Biochemist: The target is a DUF3291 domain-containing protein from Paracoccaceae.

Its sequence is: MHLAQFNIALAKYPLDDPRMADFMNNVGRMKALAARSPGFLWQFKEDGADEVILGDPLMTWTLSLWESPEALAHFAFRTAHRQFFRRRAEWFPVLDHNWLVLWEIEEGVRPTLEEALDRKARMDRDGPGMHAFGWERFAHLGDLRSRADL

The starting minibinder is: SERERLERLKRLVRRIQVRLAELADRSGSPDGERKYRRAQQAFKDFLINYLRNRRQSFEETERDLRKVLALVQ

Predicted structure:
Amino acid sequence: MHLAQFNIALAKYPLDDPRMADFMNNVGRMKALAARSPGFLWQFKEDGADEVILGDPLMTWTLSLWESPEALAHFAFRTAHRQFFRRRAEWFPVLDHNWLVLWEIEEGVRPTLEEALDRKARMDRDGPGMHAFGWERFAHLGDLRSRADL
Amino acid sequence: SERERLERLKRLVRRIQVRLAELADRSGSPDGERKYRRAQQAFKDFLINYLRNRRQSFEETERDLRKVLALVQ
Repeated sequence: MHLAQFNIALAKYPLDDPRMADFMNNVGRMKALAARSPGFLWQFKEDGADEVILGDPLMTWTLSLWESPEALAHFAFRTAHRQFFRRRAEWFPVLDHNWLVLWEIEEGVRPTLEEALDRKARMDRDGPGMHAFGWERFAHLGDLRSRADL
Repeated sequence: SERERLERLKRLVRRIQVRLAELADRSGSPDGERKYRRAQQAFKDFLINYLRNRRQSFEETERDLRKVLALVQ
């Protein structure tokens, strides 16, 4: 089984606002870091389809595939991504939650945006379960996330 | 035309983005904070629903966006 990750977050400011510049200047580097991280399998390539429909969206999202939850947690909280993660409140509201959705997927299968949105809807409706969960599923990795703020 | 309708939607999104940024900057009072939280949540819900419902008409999308716009005004 591999791990699929979907994260959706709404920025405080339009993405072209100068206050978002450090986020925008580093998001590409973080995607590149993920791509070379141990256990990385795949990430959805943004081709601009969503912004063609609505222009300059405040909302950002990622969809990626990892060999294990340990691999994803190490990238997220133990690499250079940690400093980017620690600064998240500068760019995303403190009163809002990053909407992280994780699920298990068979080897050789890639998630789609449609599947990710369906699993998010099910998680919103029913809470965490076999269909979709957060870091609470992996108690030892939840400590890693908490320590990233230290 | 379709192009004109899409551009109208983009202008609504931009107006909402600008107003949300203004509300975030002015969140020093309880009323301002509540207004920001409510508007932020409504816009986030709109965007997620838009991504889920890819066959929603322009008219339905505009209606939903105007509901969010009312919260930031």

Where does the binder sit?

Structural biologist: Mostly on loops. Its first helix lies against the target's I53, L54 and L58 and reaches Y13, P14, D16 and R19. Its second helix meets the target's I8, L10, M59, P93 and L117, among others. All the structures and outcomes here are computed, and none has been measured.

Biochemist: What happens with Y36W and R37D in the binder?

Structural biologist: The pair is predicted to destabilize the complex, so the starting sequence remains the working design. Y36 only grazes the target's K12 and P93, and R37 has no steady partner. The candidate cannot be placed reliably on the target, so the contacts leave the loss unexplained.

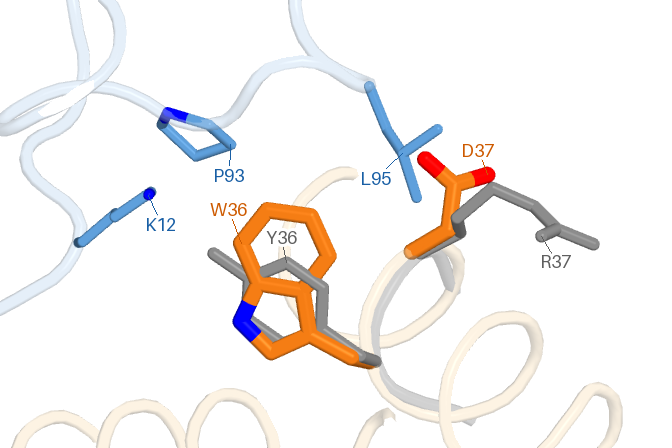
Y36W and R37D laid onto the earlier pose, with old side chains gray, new ones orange, and target residues K12, P93 and L95 blue. Dashes in these pictures mark polar contacts in a single prediction; some don't hold up in repeat predictions, and the text doesn't count them.

Biochemist: And A24Y on its own?

Structural biologist: That candidate is predicted to bind more tightly and becomes the working design. The alanine, in the first helix, has no lasting contact, whereas tyrosine lies against the target's K12 and hydrogen-bonds to it. Some contacts shift elsewhere, but the likely gain is a side chain long enough to reach the target.

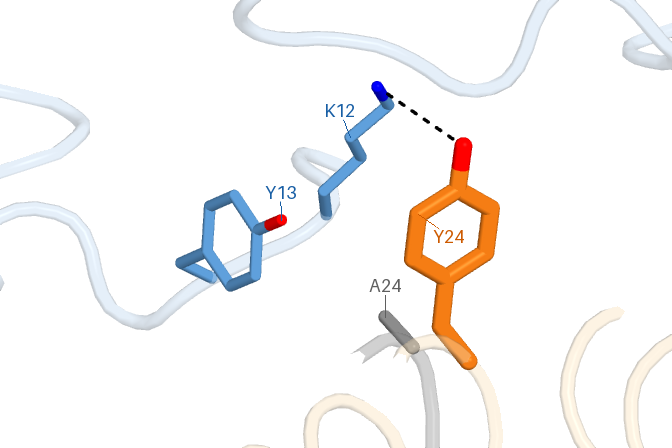
A24Y beside target residues K12 and Y13.

Biochemist: How about Y24F with L65N?

Structural biologist: The predicted effect is strongly negative, and Y24 stays. Phenylalanine lacks the hydroxyl for bonding to the target's K12. L65, in the third helix, only brushes the target's L54, though asparagine there might disturb the binder's own packing. With no trustworthy pose, I cannot divide the blame.

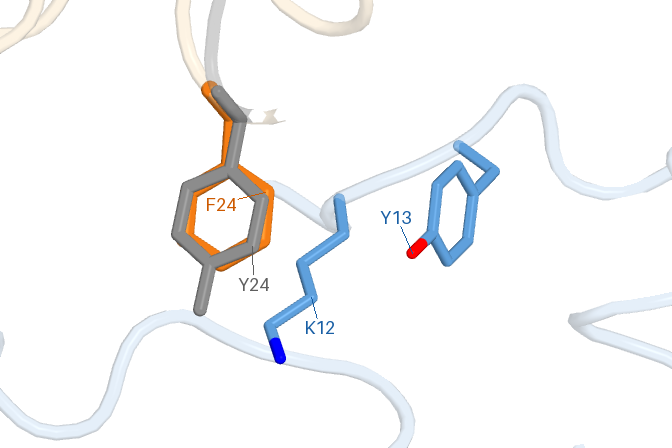
Y24F beside target residues K12 and Y13.

Biochemist: What do F43Y and K44N do?

Structural biologist: They are predicted to be harmful and are dropped. In the second helix, Y43 keeps the phenylalanine's contact with the target's L10 and adds L58. N44, however, gives up the lysine's salt bridge to the target's D96 for a faint touch on M59. Either the lost charge pair or a hydroxyl among leucines could be the cost.

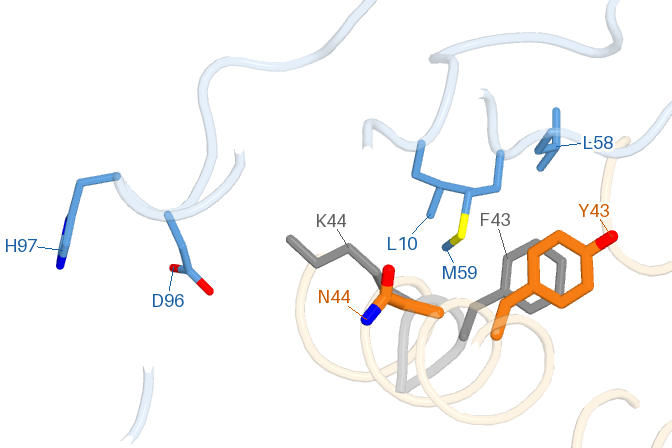
K44N and F43Y with target residues L10, L58, M59, D96 and H97.

Biochemist: What about L20R and L51A?

Structural biologist: This candidate is predicted to bind far more weakly, so it is set aside. In the working design, L20 skims the target's L10 and L51 rests on its I53. The new pose is uncertain, but a charge near a greasy surface and a shortened hydrophobic side chain are both plausible liabilities.

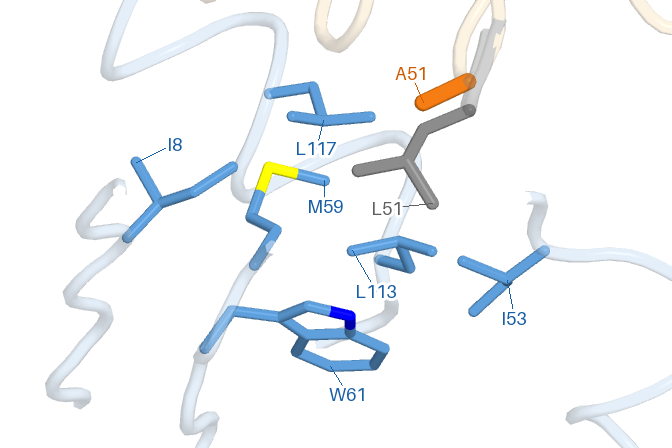
L51A laid onto the earlier pose, among target residues I8, I53, M59, W61, L113 and L117.

Biochemist: And Q17H with K44Y?

Structural biologist: Together they are predicted to stabilize the complex, and both carry forward. Q17 meets the target's P14 and bonds to the backbone of P57; histidine keeps P14 and bonds instead to the backbone of A11 and Y13. Y44 trades the salt bridge with the target's D96 for packing against L10, H97 and K120, with hydrogen bonds to H97 and K120. Each ring offers both a flat face and polar atoms, so either swap may contribute.

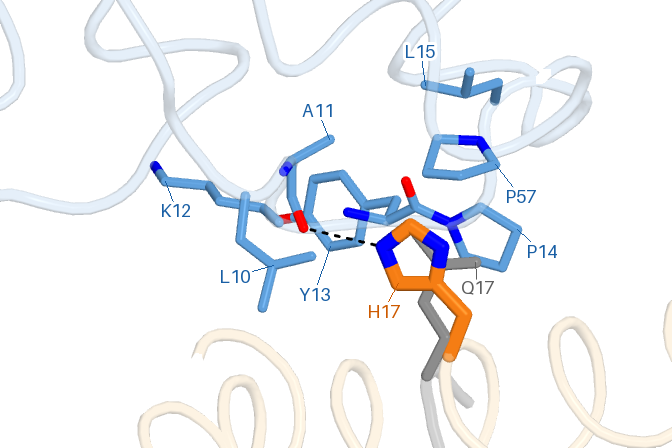
Q17H with target residues L10 through L15 and P57.

Biochemist: How does Y36L with F43Y fare?

Structural biologist: Its predicted effect is negative, leaving the working design unchanged. Leucine loses the light touch of Y36 on the target's P93, while Y43 again spans the target's L10 and L58. F43Y has now accompanied two setbacks, which suggests that its extra contact may not repay the cost of taking a hydroxyl out of water.

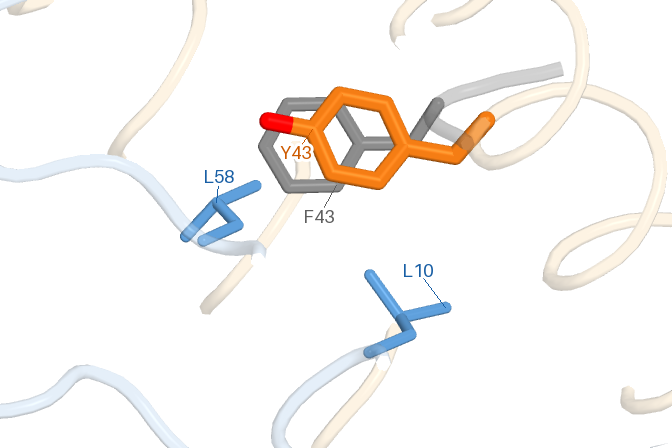
F43Y with target residues L10 and L58.

Biochemist: What comes of L9I and H17Y?

Structural biologist: The candidate is predicted to bind more weakly, and neither swap is kept. Position 9 goes from no steady contact to a marginal one with the target's L54. Y17 packs broadly and bonds to the target backbone at A11 and L58, but loses the histidine's bond to Y13. The smaller ring may simply fit this loop better.

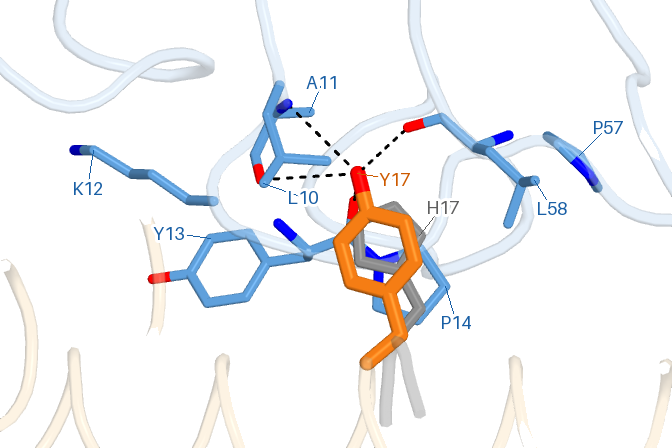
H17Y with target residues L10 through P14, P57 and L58.

Biochemist: And A21V with L51R?

Structural biologist: They are predicted to destabilize the complex and are discarded. Position 21 moves from the target's Y13 to K12, and position 51 leaves the target's W61 for I53 and a salt bridge with D50. The whole binder shifts, so that its H17, Y24 and D25 lose polar links to the target's Y13, K12 and R19, respectively. The new salt bridge apparently cannot make up for that.

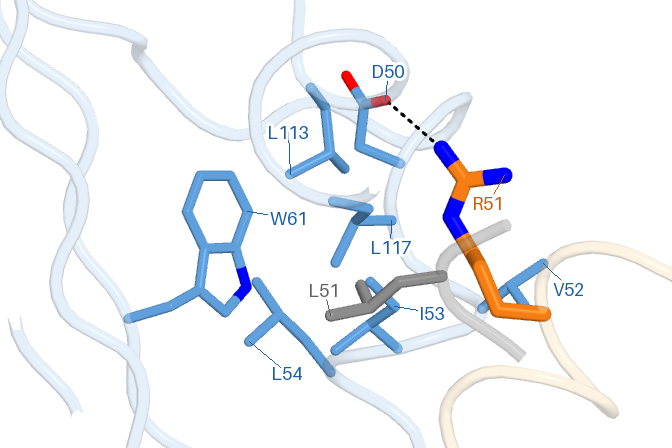
L51R among target residues D50, V52, I53, L54, W61, L113 and L117.

Biochemist: What about Y50W and R54I?

Structural biologist: They are predicted to be harmless but bring no clear gain, so the working design stands. Tryptophan keeps the tyrosine's contact with the target's L54 and loses I53. Isoleucine, in a binder loop, gives up the arginine's salt bridge to the target's D50, which suggests that this bridge is dispensable here.

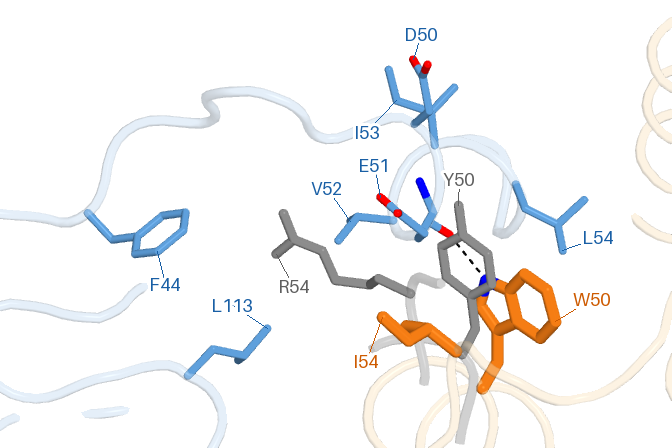
Y50W and R54I with target residues F44, D50 through L54, and L113.

Biochemist: How do Q40H and Q41R turn out?

Structural biologist: The predicted effect is positive, and this becomes the working design. Both glutamines make only glancing contact. H40 settles against the target's L10 and P93 and hydrogen-bonds to the L10 backbone, while R41 lies along the target's H97 and forms a salt bridge with D96. Both positions gain chemically suitable partners, so neither can take sole credit.

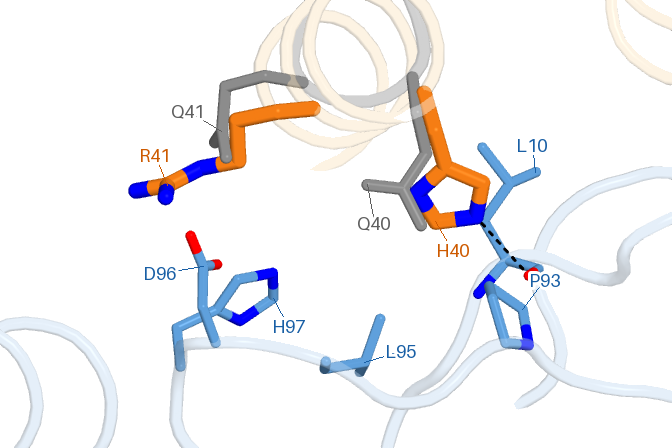
Q40H and Q41R with target residues L10, P93, L95, D96 and H97.

Biochemist: And K10R with L20F?

Structural biologist: That pair is predicted to be very harmful and is not adopted. Locally it looks attractive: R10 reaches the target's L54 and G55, bonding to the L54 backbone, where lysine has no steady hold, and F20 firms up a slight contact with the target's L10. But the binder's H40 loses its bond to L10, and its L47 loses contact with the same residue. Perhaps the phenylalanine disturbs that neighborhood, though the size of the drop is hard to explain.

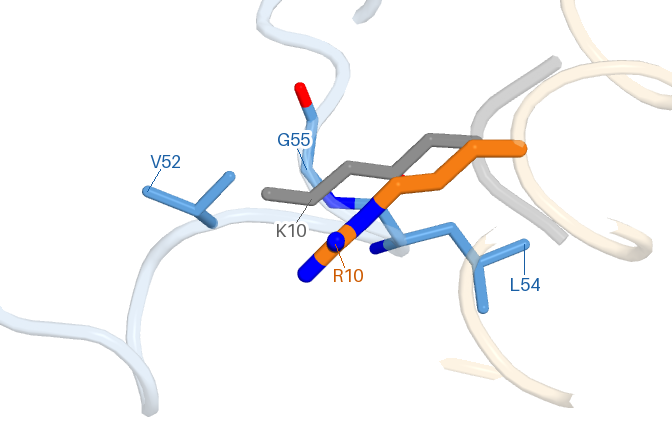
K10R with target residues V52, L54 and G55.

Biochemist: What happens with L6M and A21R?

Structural biologist: The candidate is predicted to bind much more weakly and is left behind. Methionine sits on the target's I53 just as leucine does. R21 keeps the alanine's contact with the target's Y13 but brings a positive charge close to its R19. Nearby, the binder's R14 loses its salt bridge to D16, and its H17 and Y24 lose links to Y13.

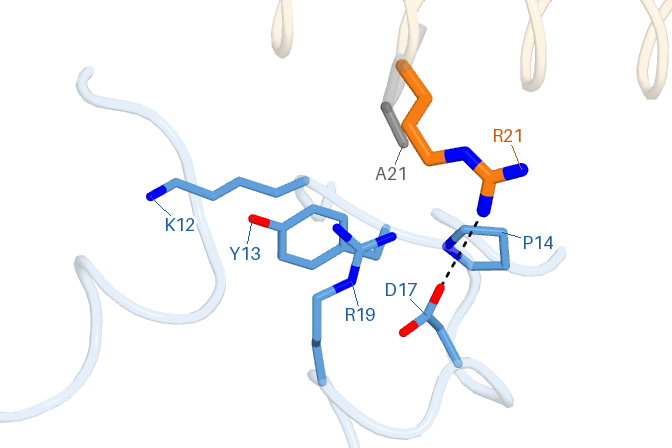
A21R with target residues K12, Y13, P14, D17 and R19.

Biochemist: And A21R alone?

Structural biologist: It is predicted to destabilize the complex severely, so alanine stays, resting on the target's Y13. This shows that arginine suffices for the damage without L6M. No dependable pose emerges, so bulk and repulsion from the target's R19 remain inferences, although bulk would also fit the valine candidate.

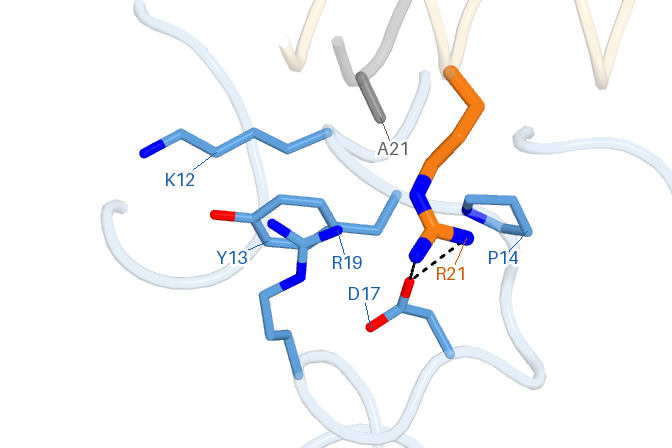
A21R as a single swap, with target residues K12, Y13, P14, D17 and R19.

Biochemist: How about A21G with L51M?

Structural biologist: These are predicted to be helpful, and both enter the working design. Glycine only skirts the target's K12 and Y13, while the binder's D25 now packs against Y13 and hydrogen-bonds to it, perhaps because there is more room. Flexible methionine turns the leucine's tenuous contacts with the target's I8, M59, L113 and L117 into steady hydrophobic packing. Either change could account for the gain.

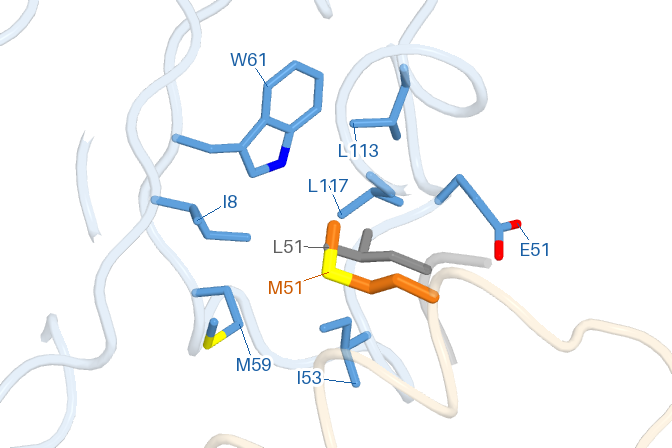
L51M among target residues I8, E51, I53, M59, W61, L113 and L117.

Biochemist: What do Y36N and R54F do?

Structural biologist: Their predicted effect is negative, so neither is retained. By now Y36 lies on the target's P93 and R54 pairs with its E51, and neither replacement finds a steady partner. The binder's Y24 and R37 also lose hydrogen bonds. Since losing R54 is tolerated in an earlier candidate, I suspect the missing ring against proline, but the setting differs.

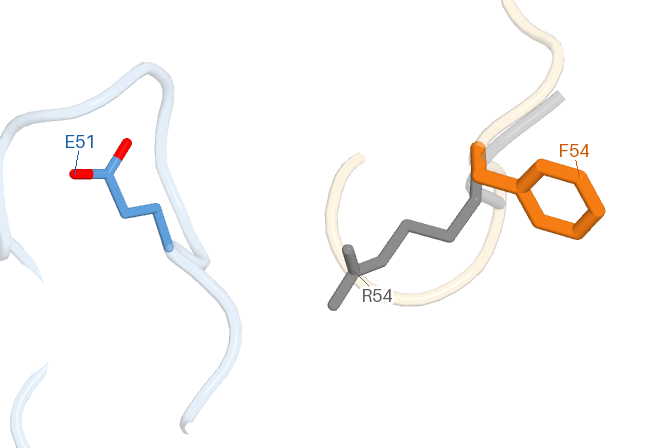
R54F with target residue E51.

Biochemist: And K10I with Y44E?

Structural biologist: The predicted effect is roughly neutral, and the working design is unchanged. I10 keeps the lysine's contact with the target's G55 but not L54. E44 still meets the target's L10 and H97, bonding to H97, but lacks the tyrosine's reach to A9, M59 and K120. Unless K10I compensates, the ring matters less than its contacts suggest.

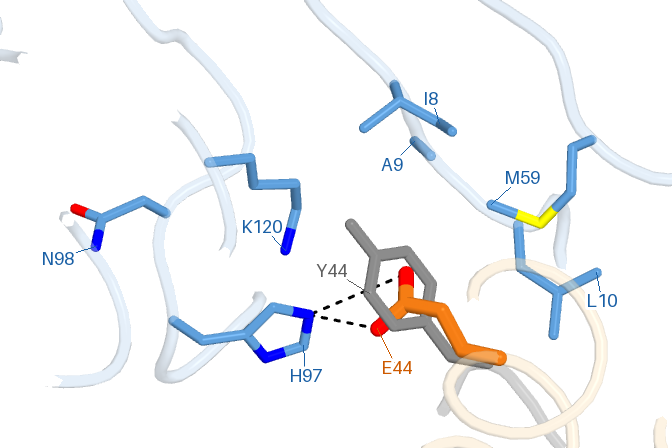
Y44E with target residues I8, A9, L10, M59, H97, N98 and K120.

Biochemist: What about R41Q with F43Y?

Structural biologist: This candidate is predicted to bind more weakly and is dropped. Glutamine loses the arginine's salt bridge to the target's D96 and hardly reaches H97. Y43 meets the target's L10 as phenylalanine does, while the binder's H40 loses its backbone bond there. Both swaps are plausible causes.

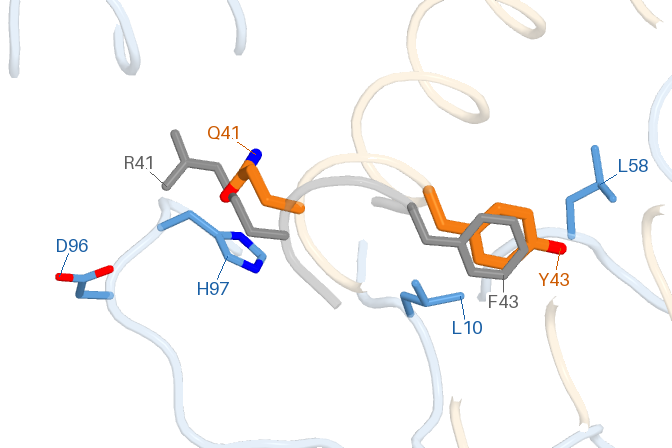
F43Y and R41Q with target residues L10, L58, D96 and H97.

Biochemist: Which design comes out best overall?

Structural biologist: The one carrying Q17H, A21G, A24Y, Q40H, Q41R, K44Y and L51M. It is predicted to bind far more tightly than the start, with a confidently modelled interface.

Its sequence is: SERERLERLKRLVRRIHVRLGELYDRSGSPDGERKYRRAHRAFYDFLINYMRNRRQSFEETERDLRKVLALVQ

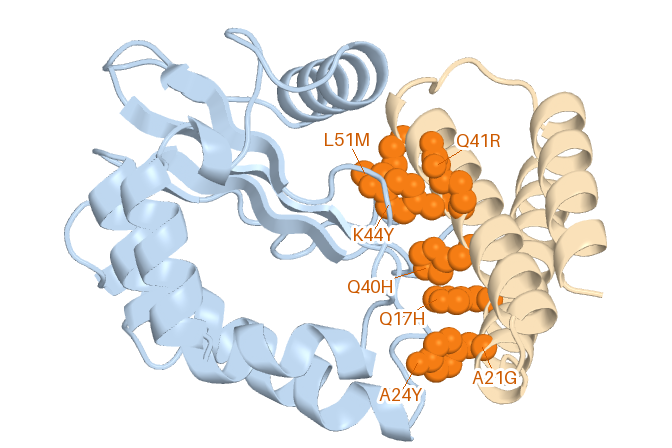
The whole final complex, with the target pale blue, the binder pale orange, and side chains that differ from the start as orange spheres.

Biochemist: So what does this target want from a binder?

Structural biologist: The predictions favor polar rings along its loops: histidines at binder positions 17 and 40 to bond with target backbone, and tyrosine at 24 to reach the target's K12, the only gain traced to a single swap. They also favor a tiny residue at 21, arginine at 41 opposite the target's D96, and tyrosine at 36 against its P93. The binder's V13, F43, L47, I48 and M51 supply hydrophobic packing, while positions 44 and 50 appear more forgiving.

The clearest thing to avoid is arginine at 21. On the weaker evidence of paired swaps, the predictions also disfavor tyrosine at 17 or 43, arginine or phenylalanine at 20, and alanine or arginine at 51. A new contact seems to be worth little if it unsettles the binder's hold on the target loop from L10 to P14.